# Mutating an antibody Fv against a halobacterial O-acetyltransferase

The target was an O-acetyltransferase from Halobacteria, possibly a single domain of it: MTEDPRDRFDEWEQPEIRDGELTEYNWVVHKPEGLELAKYVDIGAFTVINAHAGILIESGVQIGPHCDIHSNSTIDGEEGPIVIRDGARIGSHTTILPNVEIGENALVGSHSLVCEDVPPGEFVTGVPATLKE

Starting Fv, with heavy (HC) and light (LC) chains each numbered sequentially: VH: EVKLVESGPELKKPGETVKISCKASGFTFTQYLLNWVKQAPGKGLKWMGWIDVISGKPTYADDFKGRFAFSLETSASTAYLQINNLKNEDTATYFCARFSTGSDTDDYWGQGTTLTVSS VL: DIVMTQAPATLSVTPGDRVSLSCRASQSIAFLVYWYQQKSHESPRLLLKYASISLSGIPSRFSGSGSGSDFTLTINSVEPEDVGMYYCQNTYQPPYTFGGGTKLEIK

Predicted structure:
């Protein structure tokens, strides 16, 4: 049975998030005013979230350690919101680029570069991430 | 050019069945959801649900569970909306649509199929 | 279900007017609002996604604002071709409900 973040919490406590500072779980948010973080989200250590252009992370989402989720890419000059829908699971060492929506219960394999939307319930992996078949 | 083309107008009687088609061209049936939207005469838009064009799994809004069925013919790049046991309240224009998501630069709508259900 | 309430139901304006169309969600939906224009006998056309991001080819006179539960579509200087219905849509969670619409017409 896949581990549900809701099963890992006795009671949800919203983490304290300060701009550019590690949370008590060792992940960090830049421009936290742009982040909408739902209850029961499990984020792995050393994940970096840049919410400059808006990020929504819905309930039950699991994000592995060492991910880069950035709504703004100063290298490319690209920016735009990121939406990670209810129950999506993001493998460790994954980069999610601006303007990406990850659908409900979608799965992103570890070490992926997500440049495009992932439909609900689908599995993507690789660099660039594509549907696994 | 990317577009969705729906089948032509339908005139039906209560109790009959209709099957509306939506053919996609200019893009493949990959990596998106195809939505169906109802608009009764003089009324607003009502989301009916979607079909995942990869898995073929439909999702229906509560008001459309039962008499309504979404399906695909992947080899023809065509989606279908079937309505069984037609009622007068089914009189409407039915759109298929690919909504814009984060990575899309546009949305795509069929031209609408007008269905009239009349005794 | 998330209820999207649009106001006013009808706006009668003069070309050149700056107008605002209101959309209120029954709960917070963050920035997950889409705005559509539907001209008579046409399919809807997406103007703005995520409350404020313009689609390709949309005139700059259309802009959007708001977050949470209160959203606004602004037409900075109305033109005669803007006549039609305007709908907001919840894209936060299914069902992806639409508002009842605002009719824009010229006096």
């Amino acid at each position: 049975m896949t581990e549900d973040p809701r099963d890992r919490f006795d009671e949800w406590e919203q983490p304290e998030i300060r701009d550019g500072e590690l949370t008590e779980y060792n992940w960090v948010v830049h421009k936290p005013e742009g982040l909408e973080l739902a209850k029961y989200v499990d984020i792995g250590a050393f994940t970096v979230i840049n919410a400059h252009a808006g990020i929504l992370i819905e309930s039950g989402v699991q994000i592995g350690p060492h991910c880069d989720i950035h709504s703004n890419s100063t290298i490319d000059g690209e920016e735009g919101p990121i939406v990670i829908r209810d129950g999506a699971r993001i493998g460790s060492h994954t980069t999610i680029l601006p303007n990406v929506e990850i659908g409900e219960n979608a799965l992103v394999g570890s070490h992926s570069l997500v440049c495009e939307d992932v439909p609900p319930g689908e599995f993507v992996t690789g660099v660039p991430a594509t549907l696994k078949e | 050019e990317v577009k969705l083309v729906e089948s032509g107008p339908e005139l039906k009687k209560p109790g009959e069945t209709v099957k509306i088609s939506c053919k996609a061209s200019g893009f493949t049936f990959t990596q998106y959801l195809l939505n169906w939207v109802k608009q009764a005469p003089g009324k607003g838009l009502k989301w009916m649900g979607w079909i995942d064009v990869i898995s073929g799994k439909p999702t229906y809004a509560d008001d459309f569970k039962g008499r309504f069925a979404f399906s695909l013919e992947t080899s023809a790049s065509t989606a279908y909306l079937q309505i069984n046991n037609l009622k007068n309240e089914d009189t409407a224009t039915y759109f298929c649509a690919r909504f814009s998501t984060g990575s899309d630069t546009d949305d795509y709508w069929g031209q609408g199929t007008t269905l009239t259900v009349s005794s | 279900d998330i209820v999207m309430t649009q106001a006013p139901a009808t706006l009668s304006v003069t070309p050149g007017d700056r107008v605002s169309l209101s959309c209120r969600a029954s709960q917070s939906i963050a920035f997950l609002v889409y705005w559509y224009q539907q001209k008579s006998h046409e399919s809807p056309r997406l103007l703005l996604k995520y409350a404020s991001i313009s689609l390709s080819g949309i005139p700059s006179r259309f802009s959007g604002s708001g977050s949470g539960s209160d959203f606004t579509l602004t037409i900075n200087s109305v033109e005669p071709e803007d006549v039609g219905m305007y709908y907001c849509q919840n894209t936060y969670q299914p069902p992806y409900t639409f508002g009842g619409g605002t009719k824009l017409e010229i006096k």

All structures and binding effects here were predicted by computation, and none was measured.

## The CDR2 loops

LC Y50I had far lower predicted affinity than the starting design, the initial baseline. The tyrosine had rested on target P81 and V83 and hydrogen-bonded to target E101. Isoleucine lacks both ring and hydroxyl, which may be why the mutant could not be placed reliably.

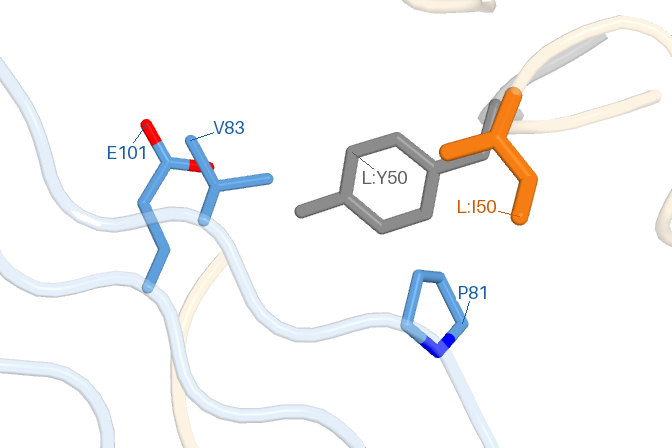
LC Y50I overlaid on the earlier pose near P81, V83 and E101, with the old side chain gray, the new one orange and target residues blue. Only one of the repeated predictions is pictured each time, with dashes for its possible hydrogen bonds; the discussion ignores those that don't recur across predictions.

HC D52V came out ahead in the prediction and became the baseline. The aspartate had sat near target E122, whereas valine packed against E122 and P119, so relief of charge repulsion was a likely reason. The pose also shifted: HC Q31 gained a hydrogen bond to the target L131 backbone, while HC S103 lost bonds to target N99 and D117.

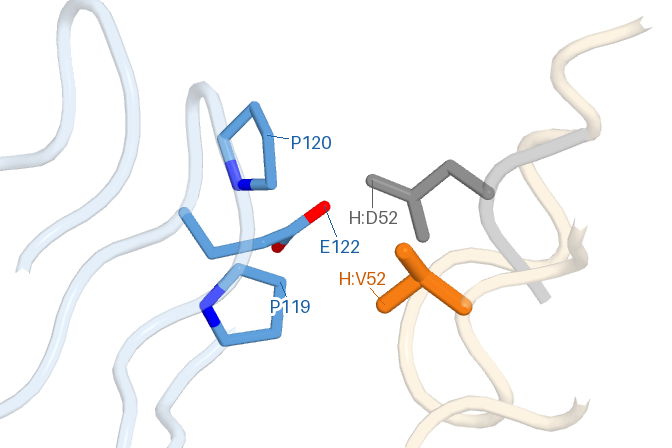
HC D52V beside target P119, P120 and E122.

HC Y32F + HC V52T + HC S55T + LC Y50I was far less likely to bind, by the model. No dependable pose emerged. HC Y32 had only grazed the target, but HC V52 and S55 had both engaged target E122. The LC Y50I mutation might have sufficed, given its earlier effect alone.

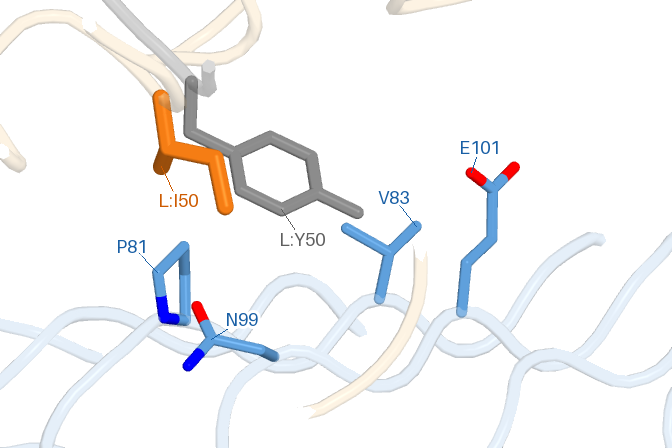
LC Y50I with target P81, V83, N99 and E101.

## The CDR3 loops and neighbouring positions

With HC T101R, predicted affinity was far lower. Threonine had hydrogen-bonded to both the side chain and backbone of target D117. Arginine kept only the backbone bond and some packing, and formed no salt bridge despite the acidic surroundings. It apparently gave up a well-placed bond for an unpaired charge.

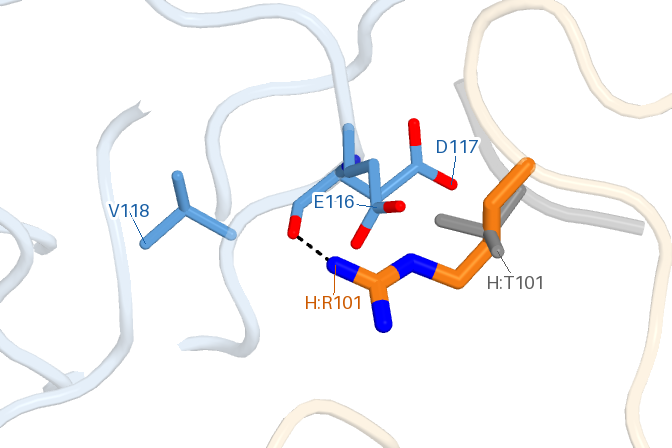
HC T101R near target E116, D117 and V118.

LC Y92F came out about level in the prediction and was not kept. Both residues bonded to target R85 through their backbone, so the hydroxyl seemed dispensable here.

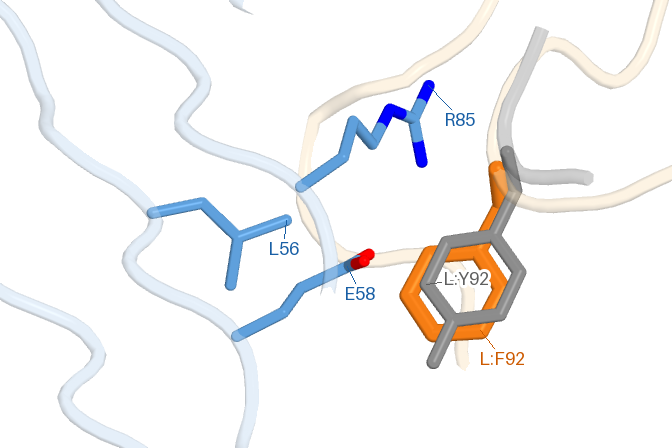
LC Y92F next to target L56, E58 and R85.

HC Q31V + HC S55K + LC K49S + LC Y50W fell far behind in the prediction. The mutations removed HC side chains that had engaged target L131 and E122, shortened a lysine that skimmed target N99, and enlarged the ring on target P81 and V83. With no trustworthy pose, the cause could not be narrowed down.

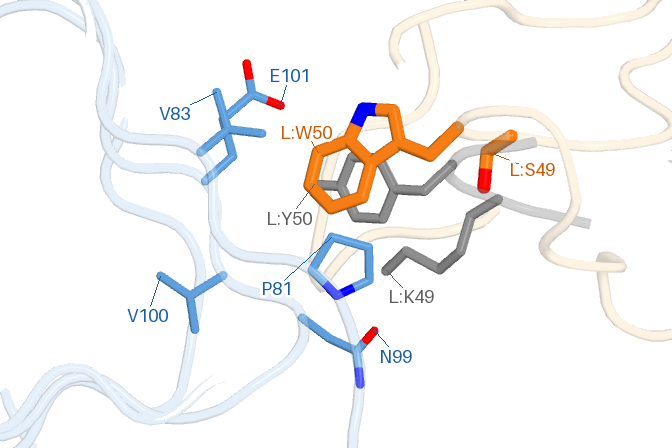
LC Y50W and LC K49S with target P81, V83, N99, V100 and E101.

## HC CDR1 and CDR3

HC T30K + HC Q31N + HC I54A + HC G102R had higher predicted affinity, and all four mutations entered the baseline. Glycine had bonded to target N99 and D117 through its backbone. Arginine lay along target L97, N99, V100 and C115, hydrogen-bonded to the P98 and C115 backbones, and formed a salt bridge with E78. Its long stem and polar tip suited that mixed surface.

HC K30 packed on target L131, while the smaller HC N31 and A54 largely withdrew from it. The arginine looked like the main contributor, though this mutant could not establish that.

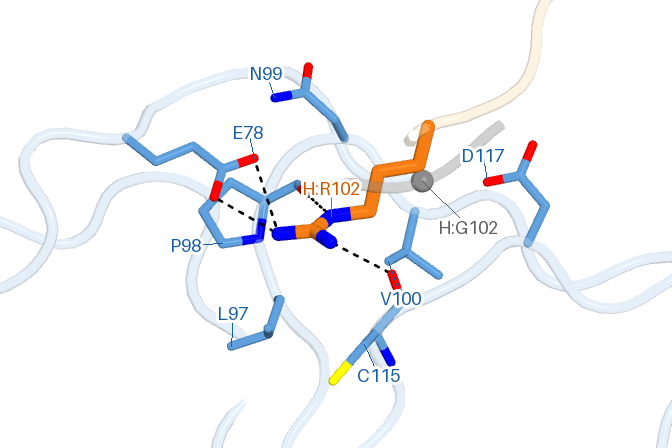
HC G102R among target E78, L97, P98, N99, V100, C115 and D117.

By the model, HC N31K + HC R102S + HC S103V + LC Y92M was far less likely to bind. HC K31 gained a salt bridge with target E116, and HC S102 bonded to target D117, but most of the arginine's network disappeared. HC V103 could not keep serine's hydrogen bond to target E116, and LC M92 lost the packing on target L56. Those losses plausibly outweighed the gains.

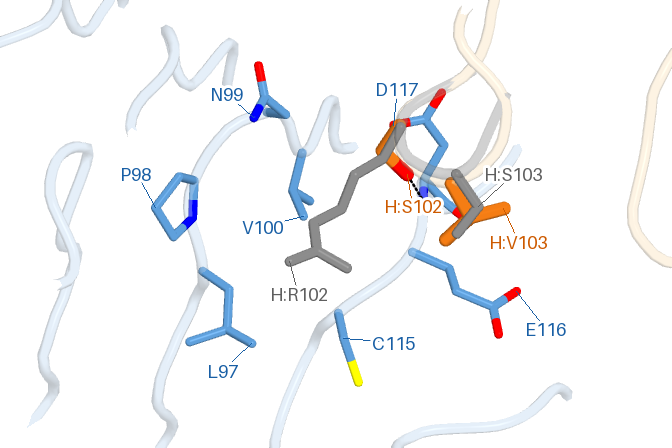
HC R102S and HC S103V with target L97, P98, N99, V100, C115, E116 and D117.

HC L33I left predicted affinity essentially unchanged, so leucine stayed. Isoleucine touched target P119 as well as P120, but either aliphatic shape appeared adequate against these prolines.

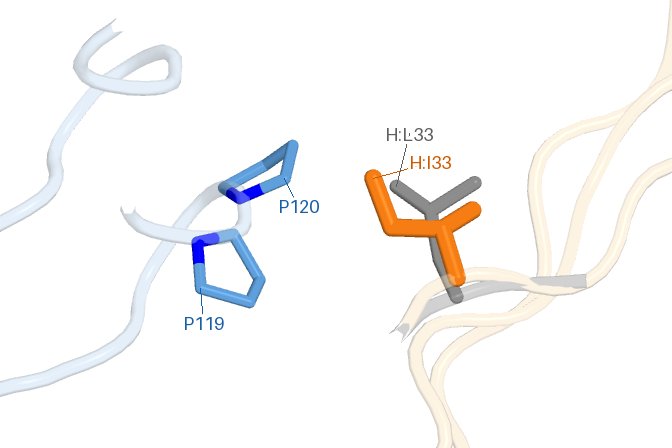
HC L33I against target P119 and P120.

HC T101R, tried on the updated baseline, came out behind in the prediction. Threonine now merely packed on target D117, while arginine bonded to its backbone and formed a salt bridge with target E116. However, HC R102 lost its packing on target C115, so the adjacent arginines may have interfered with each other.

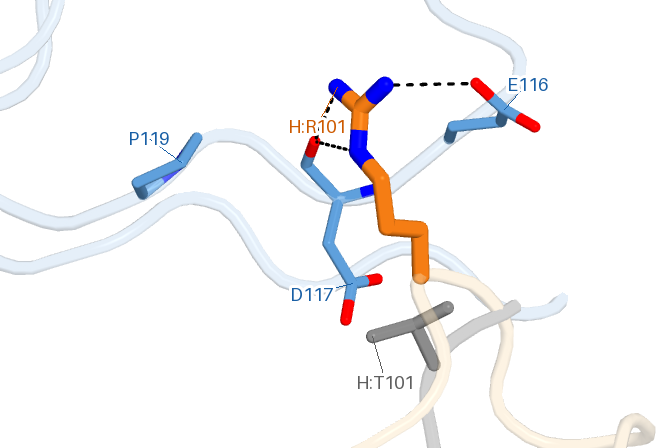
HC T101R beside target E116, D117 and P119.

Predicted affinity was far lower for HC R102Y, which had no convincing pose. A rigid, neutral ring presumably could not reproduce arginine's salt bridge to target E78 or its bonds to the P98 and C115 backbones. This single mutation supported the arginine's importance.

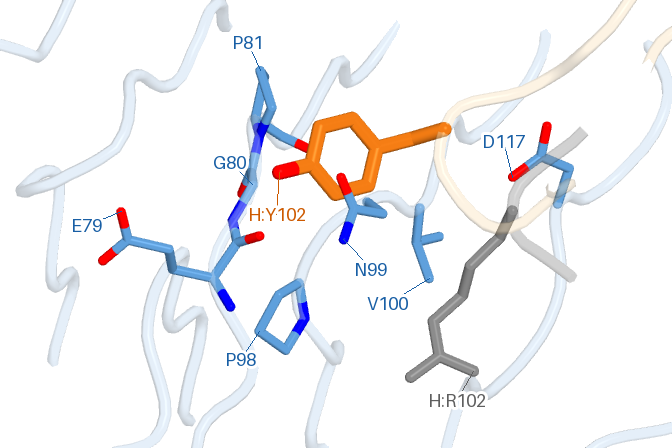
HC R102Y overlaid on the earlier pose near target E79, G80, P81, P98, N99, V100 and D117.

## The LC aromatics and HC CDR3

HC F99K + HC T101R + LC I53W was more likely to bind, by the model, and became the baseline. HC F99 had made no consistent contact, whereas lysine formed a salt bridge with target E101. HC R101 paired with target E116. LC I53 had touched only target P81, but tryptophan's broad ring spread across A53, E79, G80 and P81.

Since HC T101R alone had been unfavorable twice, the gain probably came from one or both of the other mutations, or from the combination.

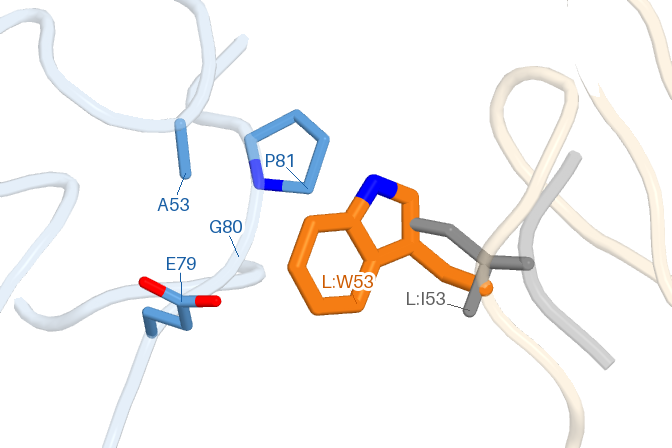
LC I53W against target A53, E79, G80 and P81.

LC F31W made no real difference to predicted affinity and was dropped. Both rings covered target G54, I55, L56, P81 and V83, suggesting that phenylalanine was already large enough for this hydrophobic patch.

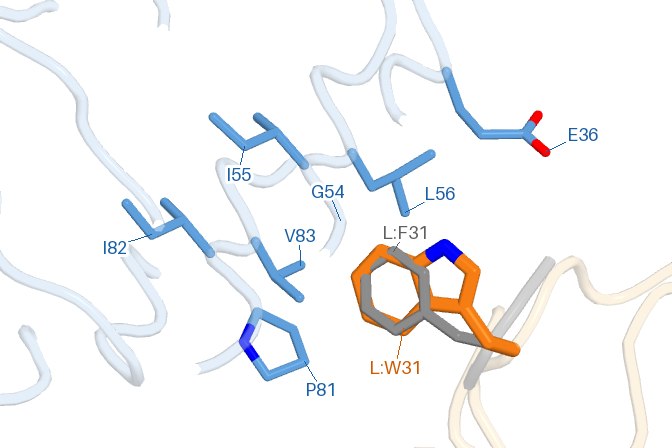
LC F31W with target E36, G54, I55, L56, P81, I82 and V83.

HC R101I + LC W53Y + LC Y92D trailed the baseline in the prediction. HC I101 lost the salt bridge to target E116, and LC Y53 reached target N99 but no longer covered A53 or E79. LC D92 kept the backbone bond to target R85, but gave up tyrosine's contacts with E36 and L56 and put a negative charge near E58. Lost coverage and repulsion could both have contributed.

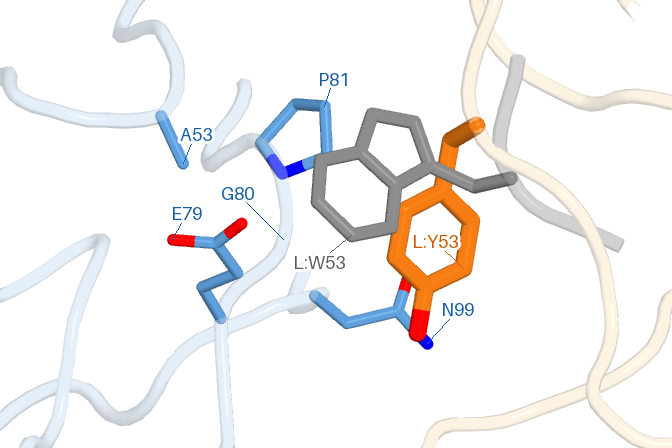
LC W53Y near target A53, E79, G80, P81 and N99.

For LC L32T + LC Y50I + LC W53Y, predicted affinity was lower. LC T32 only brushed target L56 and V83, where leucine had packed. LC I50 kept target P81 but lost V83 and the E101 hydrogen bond, and LC Y53 left the tryptophan's patch for target N99. Shrinking all three probably loosened the fit over this surface.

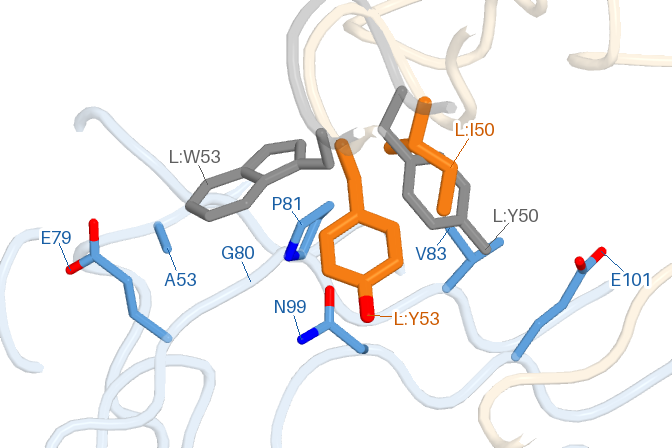
LC W53Y and LC Y50I with target A53, E79, G80, P81, V83, N99 and E101.

HC R101F was about as likely to bind as the baseline, by the model, and arginine remained. Phenylalanine packed on target E116, D117 and P119, although some HC contacts with P120 and E122 lapsed. The salt bridge to E116 therefore seemed replaceable.

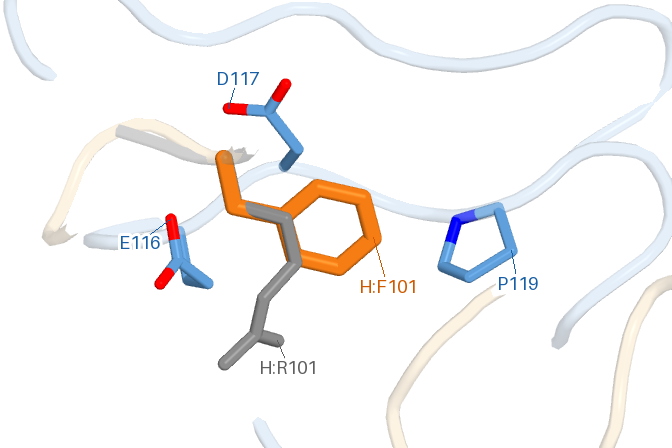
HC R101F beside target E116, D117 and P119.

LC A30L roughly tied in the prediction and was not adopted. Alanine had hardly reached target E36, while leucine packed on E36 and L56. LC F31 lost its own L56 contact, so the packing may simply have been redistributed.

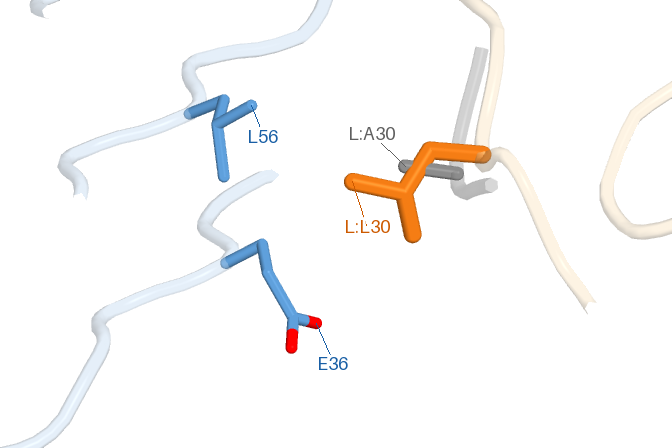
LC A30L near target E36 and L56.

## The interface as a whole

The best design carried HC T30K + Q31N + D52V + I54A + F99K + T101R + G102R, together with LC I53W. Its predicted affinity was far higher than the starting design's, and its interface was modelled with confidence.

Final sequence: VH: EVKLVESGPELKKPGETVKISCKASGFTFKNYLLNWVKQAPGKGLKWMGWIVVASGKPTYADDFKGRFAFSLETSASTAYLQINNLKNEDTATYFCARKSRRSDTDDYWGQGTTLTVSS VL: DIVMTQAPATLSVTPGDRVSLSCRASQSIAFLVYWYQQKSHESPRLLLKYASWSLSGIPSRFSGSGSGSDFTLTINSVEPEDVGMYYCQNTYQPPYTFGGGTKLEIK

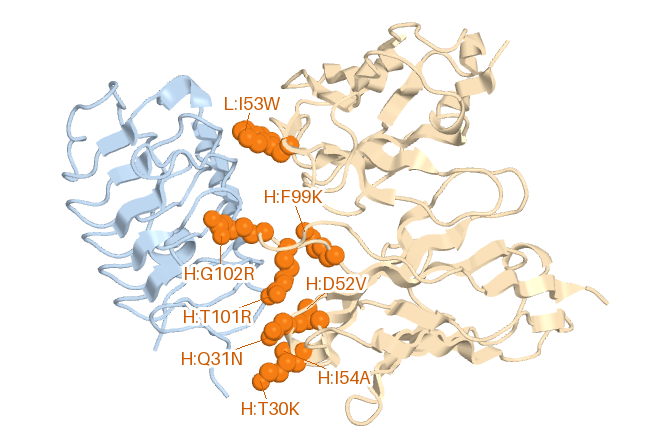
The final complex, with the target pale blue, the binder pale orange and side chains that differ from the start as orange spheres.

On the LC side, the predictions favored broad hydrophobic coverage of target L56, P81 and V83, supplied by LC F31, L32, Y50 and W53. The clearest preference was for tyrosine at LC 50, which also bonded to target E101; every mutant replacing it fell behind. LC T91 and Y92 held target R85 through their backbones, and phenylalanine served equally at LC 92.

On the HC side, they favored arginine at 102, running along target L97, N99 and C115 and bonding to the backbone, although its E78 salt bridge was absent from the final model. Valine was preferred to aspartate at HC 52, beside target E122, and leucine or isoleucine suited HC 33 against P120. HC S103 hydrogen-bonded to target E116, and HC K30 and K99 paired with target E133 and E101, though none of these three was tested alone.

The changes to avoid, by these predictions, were acidic residues near target E122 and probably E58, smaller side chains across the LC patch, and replacement of HC R102. Positive charge did not automatically suit this acidic target: arginine at HC 101 was unfavorable when added alone and later did no better than phenylalanine.